The target was a PKD domain-containing protein from Tetrasphaera jenkinsii, possibly a single domain of it: MAMITDAFHKTPLAAPQLTMQPPGGKTLVTLPNFFQVSWPDRGVLPGELDTLSAADWFGMNITLKPELNSITYSFGDGSTVGPTLNLGGPYPSGDITKTFDEAGEFQVSADAVYTGWVSIDGSEWIEIPGTVAIAGTPERVSVKTARNSLYLS

The starting minibinder was: MEIEVIVMMAQGNAQVQFWSEDESDAALFNADEVGDKVILEVDGVKITVEKKEDGLEIIFIDKNGNEVTLIIKEEGDEYQEFDIKVTLPDN

Predicted starting complex, target first:
């Protein structure tokens, strides 16, 4: 099990990609922003089977199955959402939202925690002890104060 | 001069940010919080936003009376976003 745990920890697990709406990396104080996690075209995705080379494993067929345990959203102002399995959604009904209270420059990110399962030579799935934390790429968000002057004629 | 217009539309809802070119001034239209027609101002430009059944009509009038009309059509219920730069003559 120790060798398998090490192999799982070395698996190139997919890092979550975070998208904000509105687009363009800028927003306003008081505006609720909507966040959504997607997965890149690289790395081993949640639930994707990763079969290791039998030559590296004494002729054994080792298959790993990563499982997403949680996402934690960080908004750069010290606030977070999670751990959660909620991957968010688009405007206007997405569940992962953030409204900034002050103008500034913030880095927003989503970080994943994976658990894993292993099958050895076609065995039943065995839970791999422990977790692997995979950080998502931070995105910069510029927050400005709006002057919302309303003139009715 | 230039005003950047950032639009989100989905499911009959609309949200529009208006930004001055140097980003020193901004205004927000949110159909959920204001009525169907509002008047905003960014960098001396009067901006009239009217939410219509099939989209938005936005009229920009600068200090000299120059007018630009931006019409944004809503296509179904799917999420749509736009990042549009509207150019008005300098003062």
């Amino acid at each position: 099990m120790a060798m398998i745990t090490d192999a799982f920890h070395k698996t190139p697990l997919a890092a979550p990609q975070l998208t904000m709406q509105p687009p363009g990396g800028k927003t306003l104080v008081t505006l609720p922003n909507f966040f959504q996690v997607s997965w890149p075209d690289r790395g081993v995705l949640p639930g994707e089977l990763d079969t290791l080379s039998a030559a590296d494993w004494f002729g054994m067929n080792i298959t790993l199955k990563p499982e997403l345990n949680s996402i934690t959203y960080s908004f750069g102002d010290g606030s977070t959402v999670g751990p959660t399995l909620n991957l968010g959604g688009p405007y206007p009904s997405g569940d992962i939202t953030k409204t900034f209270d002050e103008a500034g420059e913030f880095q927003v990110s989503a970080d994943a925690v994976y658990t894993g399962w292993v099958s050895i030579d076609g065995s039943e799935w065995i839970e791999i002890p422990g977790t692997v934390a995979i950080a998502g790429t931070p995105e910069r968000v510029s927050v400005k104060t709006a002057r919302n002057s309303l003139y009715l004629s | 001069m230039e005003i950047e217009v950032i639009v989100m539309m989905a499911q009959g809802n609309a949200q529009v940010q208006f930004w001055s070119e140097d980003e020193s001034d901004a205004a927000l239209f949110n159909a959920d919080e204001v009525g169907d027609k509002v008047i905003l101002e960014v960098d001396g430009v009067k901006i009239t936003v009217e939410k219509k059944e099939d989209g938005l009509e936005i009229i920009f009038i600068d200090k000299n009376g120059n007018e630009v009309t931006l019409i944004i059509k809503e296509e179904g219920d799917e999420y749509q976003e736009f990042d549009i730069k509207v150019t008005l003559p300098d003062n």

Every structure here, and every gain, loss or lack of change, was estimated by computation rather than measured.

The first trial was M8F, in the binder's first strand, where methionine lay against target Q21, P22 and Y91. The mutation was predicted to diminish binding, so the starting design remained the reference, our best so far. The mutant could not be placed reliably on the target; perhaps a rigid ring did not fit where a flexible chain had.

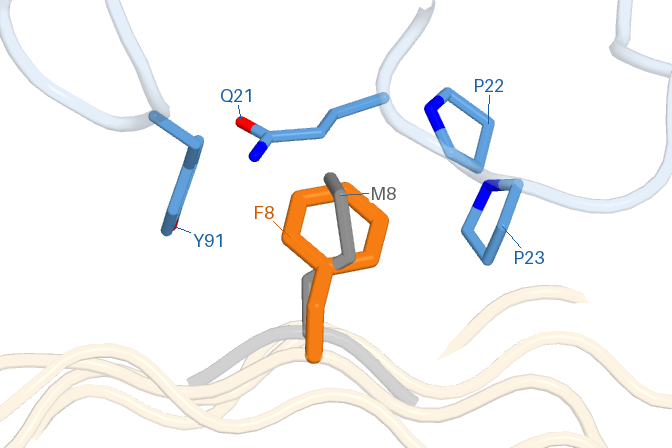
M8F beside target Q21, P22, P23 and Y91, with the old side chain gray, the new one orange and target residues blue. Each close-up shows one of several predicted models, with close polar atoms joined by dashes; the text counts only contacts that most of the models share.

Next came I39T, in strand 4, where isoleucine touched target Y151. It was predicted to be neutral, and the reference stood. Threonine made no lasting contact, while binder E23 gained packing on target K26 and a backbone hydrogen bond to K144, which may have offset the loss.

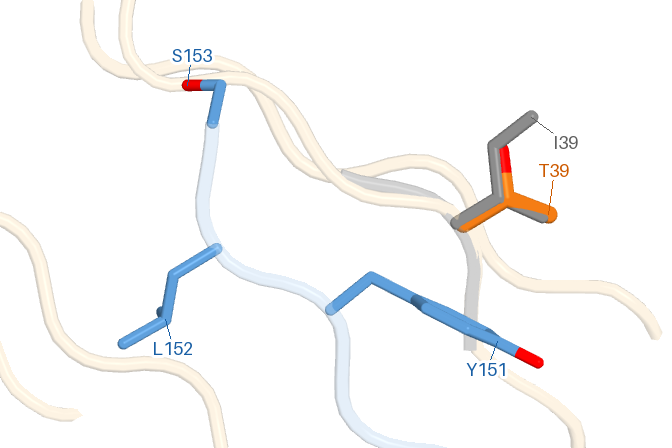
I39T with target Y151, L152 and S153.

L28E changed a leucine in the binder's third strand that rested on target L31 and hydrogen-bonded through its backbone to N148. This design was predicted to bind more tightly and became the reference. Glutamate lay against the target's L28 and L31 and hydrogen-bonded to T30, and binder Q15 gained a bond to the backbone of target P32. Glutamate's carbon stem probably preserved the packing while its tip found a polar partner.

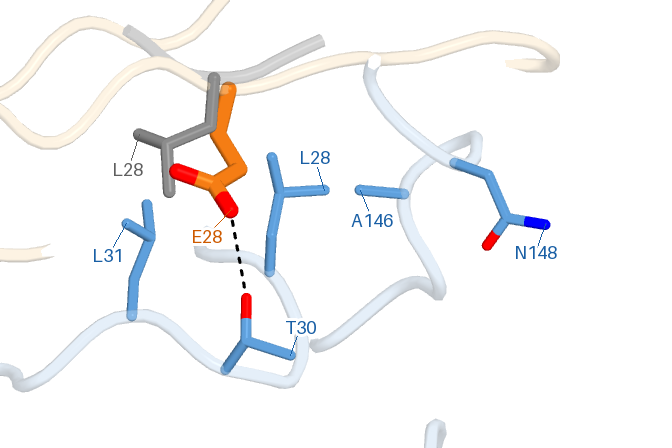
Binder L28E with target L28, T30, L31, A146 and N148.

M8F was then tried on this new reference, again replacing the methionine against target Q21, P22 and Y91. It was predicted to be highly deleterious and was dropped. Once more no reliable bound structure emerged, so crowding by the ring remained a guess.

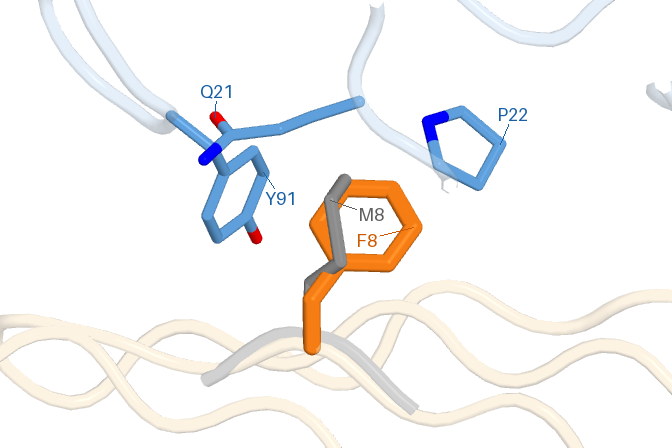
M8F with target Q21, P22 and Y91.

D25Y replaced a loop aspartate that touched target R147 and formed a salt bridge with it. The mutation was expected to hurt and was not kept. Tyrosine leaned on target R147 and S149, and binder E23 took up a bridge to R147, but binder Q11, Q15 and Q17 lost contacts with target P92, P32 and L28, respectively. Trading a charge for a bulky ring may have shifted the whole binder.

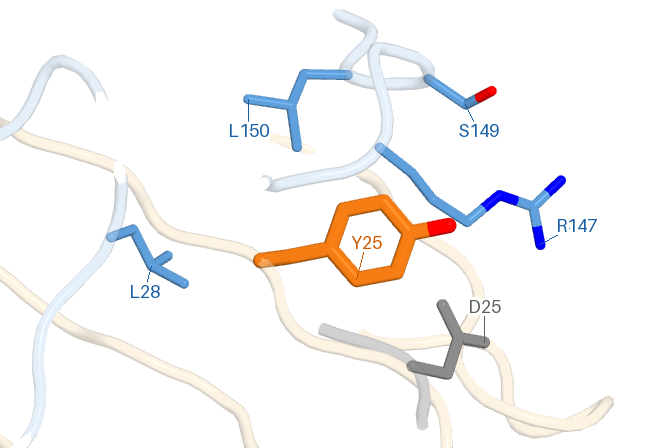
D25Y with target L28, R147, S149 and L150, the old binder overlaid on the new pose.

A10G removed a methyl group in strand 1 that sat against target Y91 and P92. It was predicted to boost binding and joined L28E in the reference. Glycine only grazed those residues, but binder N13 now reached target P92, binder Y79 reached P90, and binder Q15 exchanged its bond to P32 for a backbone hydrogen bond to Y91. The smaller residue may have let its neighbours settle around this target loop.

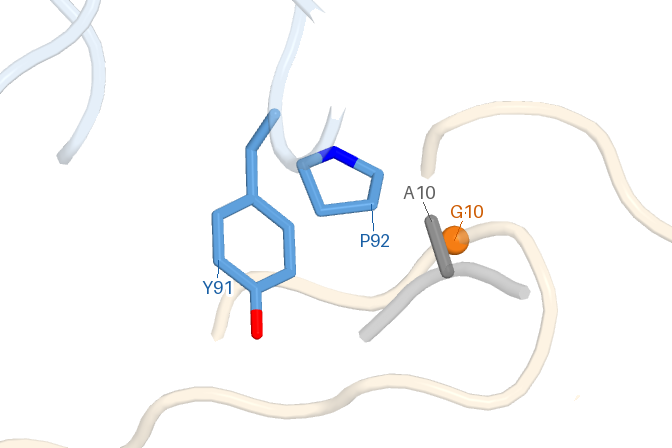
A10G with target Y91 and P92.

E81Y, in strand 8, replaced a glutamate lying on target P23. It was predicted to be beneficial and was carried forward too. Tyrosine covered the same proline, which binder I6 no longer touched, and hydrogen bonds appeared from binder Q15, E23 and E28 to target P32, K144 and T30, respectively. An aromatic face likely suited the proline ring better than a charged side chain did.

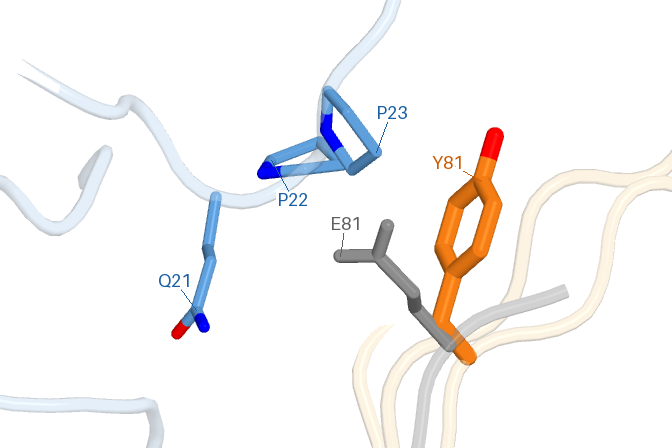
E81Y with target Q21, P22 and P23.

F60L altered a phenylalanine in strand 6 that had no stable contact with the target. Predicted binding was about the same, and the reference was unchanged. Leucine made no contact either. Elsewhere, binder E23 switched its salt bridge from target K26 to R147, and binder S24 touched target L28 in place of binder Q17, changes that apparently balanced out.

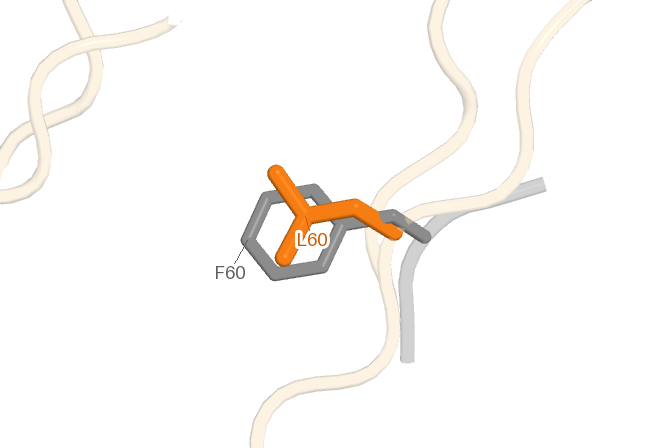
F60L, with no target residue near enough to draw.

Y79F took the hydroxyl off a loop tyrosine that touched target Q21 and Y91. The mutant was predicted to bind more weakly, so tyrosine stayed. Phenylalanine kept both partners, while binder E23 lost its links to target K26 and K144 and binder S24 gained others. The hydroxyl seemed to matter, but the local contacts did not show why.

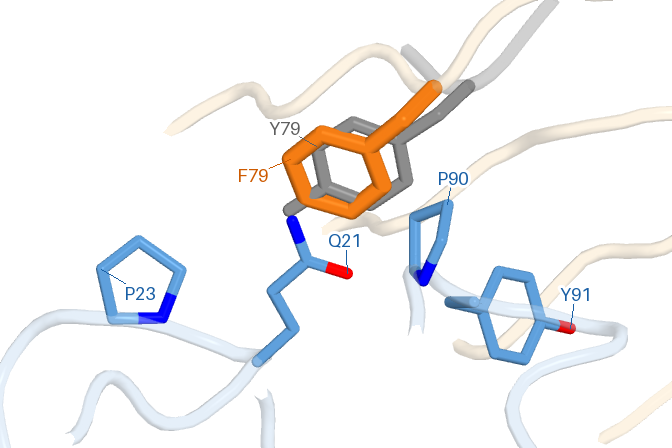
Y79F with target Q21, P23, P90 and Y91.

W19L, in strand 2, replaced a tryptophan spread across target K26, T27, L28 and K144. It was expected to hurt badly and was discarded. Leucine held none of these contacts, and binder E23 lost its backbone bond to target K144. Leucine was probably too small to span the patch.

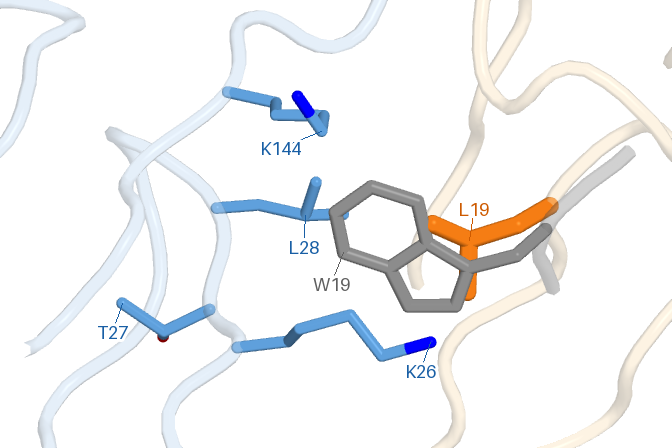
W19L with target K26, T27, L28 and K144.

S20A changed the adjacent loop serine, which had no persistent target contact. It was predicted to be harmless, though no improvement, and was not adopted. Alanine likewise stayed clear of the target, suggesting that the hydroxyl contributed little.

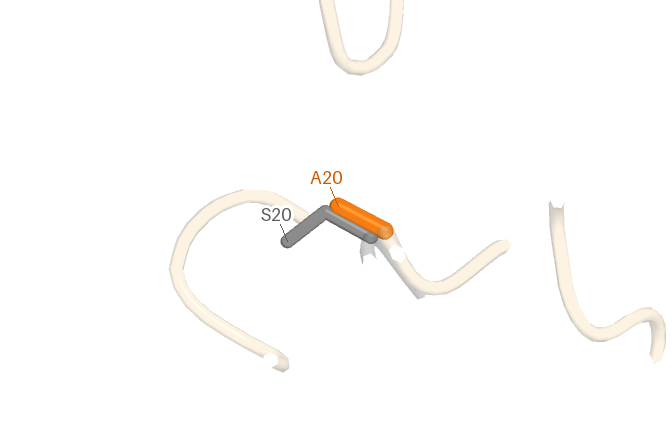
S20A, with no target residue close enough to show.

W19D returned to the tryptophan covering target K26, T27, L28 and K144. This mutation was predicted to diminish binding sharply, and the reference held. Aspartate formed salt bridges with both lysines, but binder E23 lost its own links to them, and binder A26 came off target L28. Together with W19L, this suggested that neither charge pairing nor a smaller hydrophobic group could replace the broad ring.

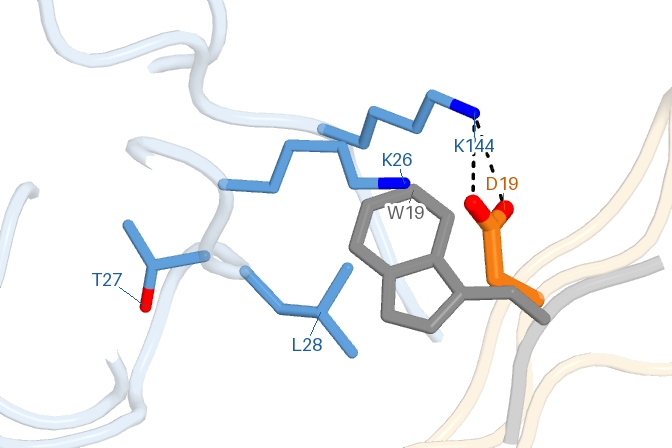
W19D with target K26, T27, L28 and K144.

V38M lengthened a valine in strand 4 that touched target L152. The effect was predicted to be neutral, so valine remained. Methionine found no steady partner, and binder N13 slipped off target Y91; apparently neither lost contact was essential.

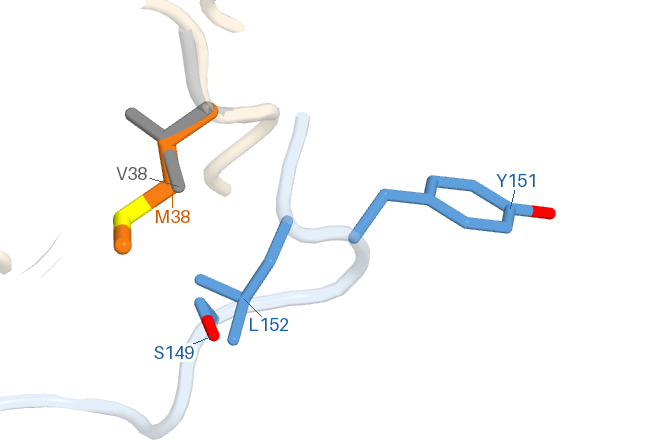
V38M with target S149, Y151 and L152.

Q11V replaced a loop glutamine resting on target P92. It was predicted to be very harmful and was left behind. Valine still touched P92, so the contacts did not explain the drop. Its branching next to the backbone may have strained the loop.

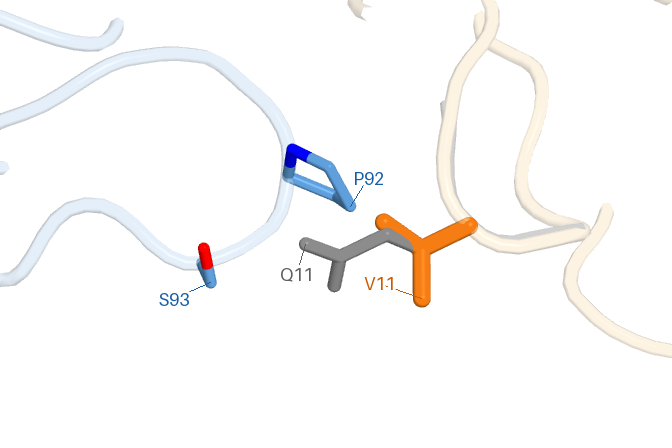
Q11V with target P92 and S93.

Q11T put threonine in place of that same glutamine on target P92. It was expected to hurt, though less severely than valine, and glutamine was retained. Threonine scarcely brushed the proline. It branches like valine, so that shape may have suited the loop poorly, with polarity perhaps softening the cost.

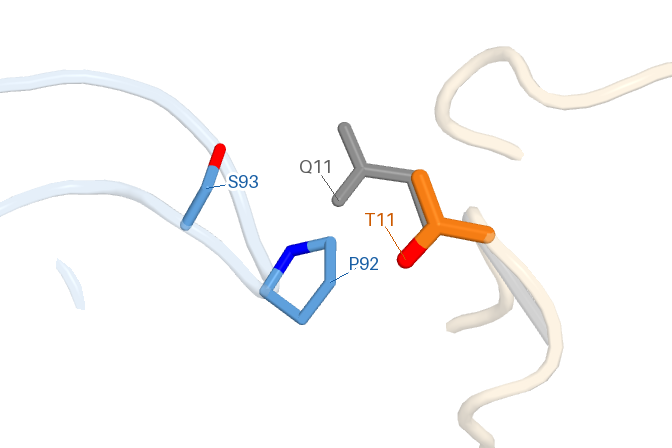
Q11T with target P92 and S93.

F29L shrank a phenylalanine in strand 3 that lay against target L152. It was predicted to be deleterious and was not taken up. Leucine lost that contact, probably for lack of reach, and a new backbone hydrogen bond from binder E28 to target S149 did not appear to compensate.

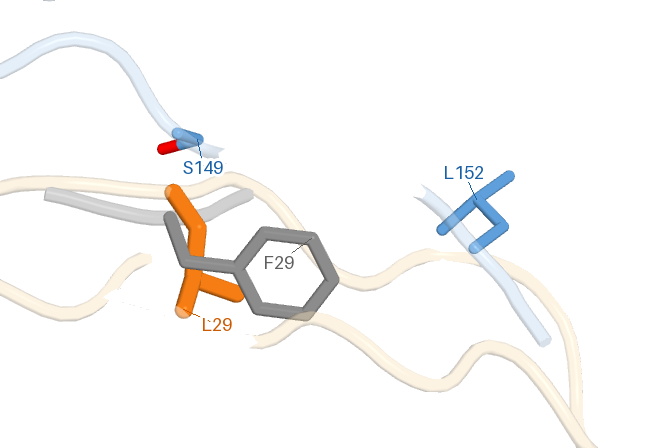
F29L with target S149 and L152.

The best design therefore carried A10G, L28E and E81Y, and was predicted to bind far more tightly than the start, with a confidently modelled interface: MEIEVIVMMGQGNAQVQFWSEDESDAAEFNADEVGDKVILEVDGVKITVEKKEDGLEIIFIDKNGNEVTLIIKEEGDEYQYFDIKVTLPDN

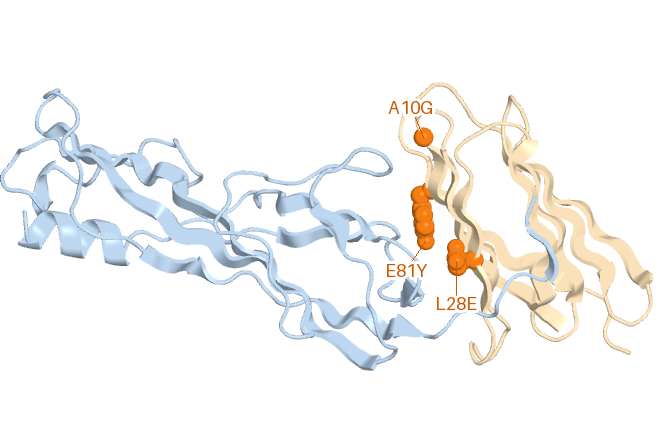
The final complex, with the target pale blue, the binder pale orange and side chains that differ from the start as orange spheres.

So what did this target want from a binder? The predictions favored a broad tryptophan at binder position 19, over target K26, T27, L28 and K144, along with tyrosine at 81 on target P23 and phenylalanine at 29 on target L152. Around the target's Y91 and P92, they favored flexible methionine at binder position 8, glycine at 10, glutamine at 11 and tyrosine at 79. Acidic side chains were preferred at binder position 25, paired with target R147, and at 28, bonded to target T30. In the final model, backbone hydrogen bonds also tied binder strand 4 to the end of the target chain, and the substitutions tried at binder positions 38 and 39 mattered little.

The predictions argued against phenylalanine at binder position 8, valine or threonine at 11, smaller side chains at 19 or 29, tyrosine in place of the charge at 25, and removing the hydroxyl at 79.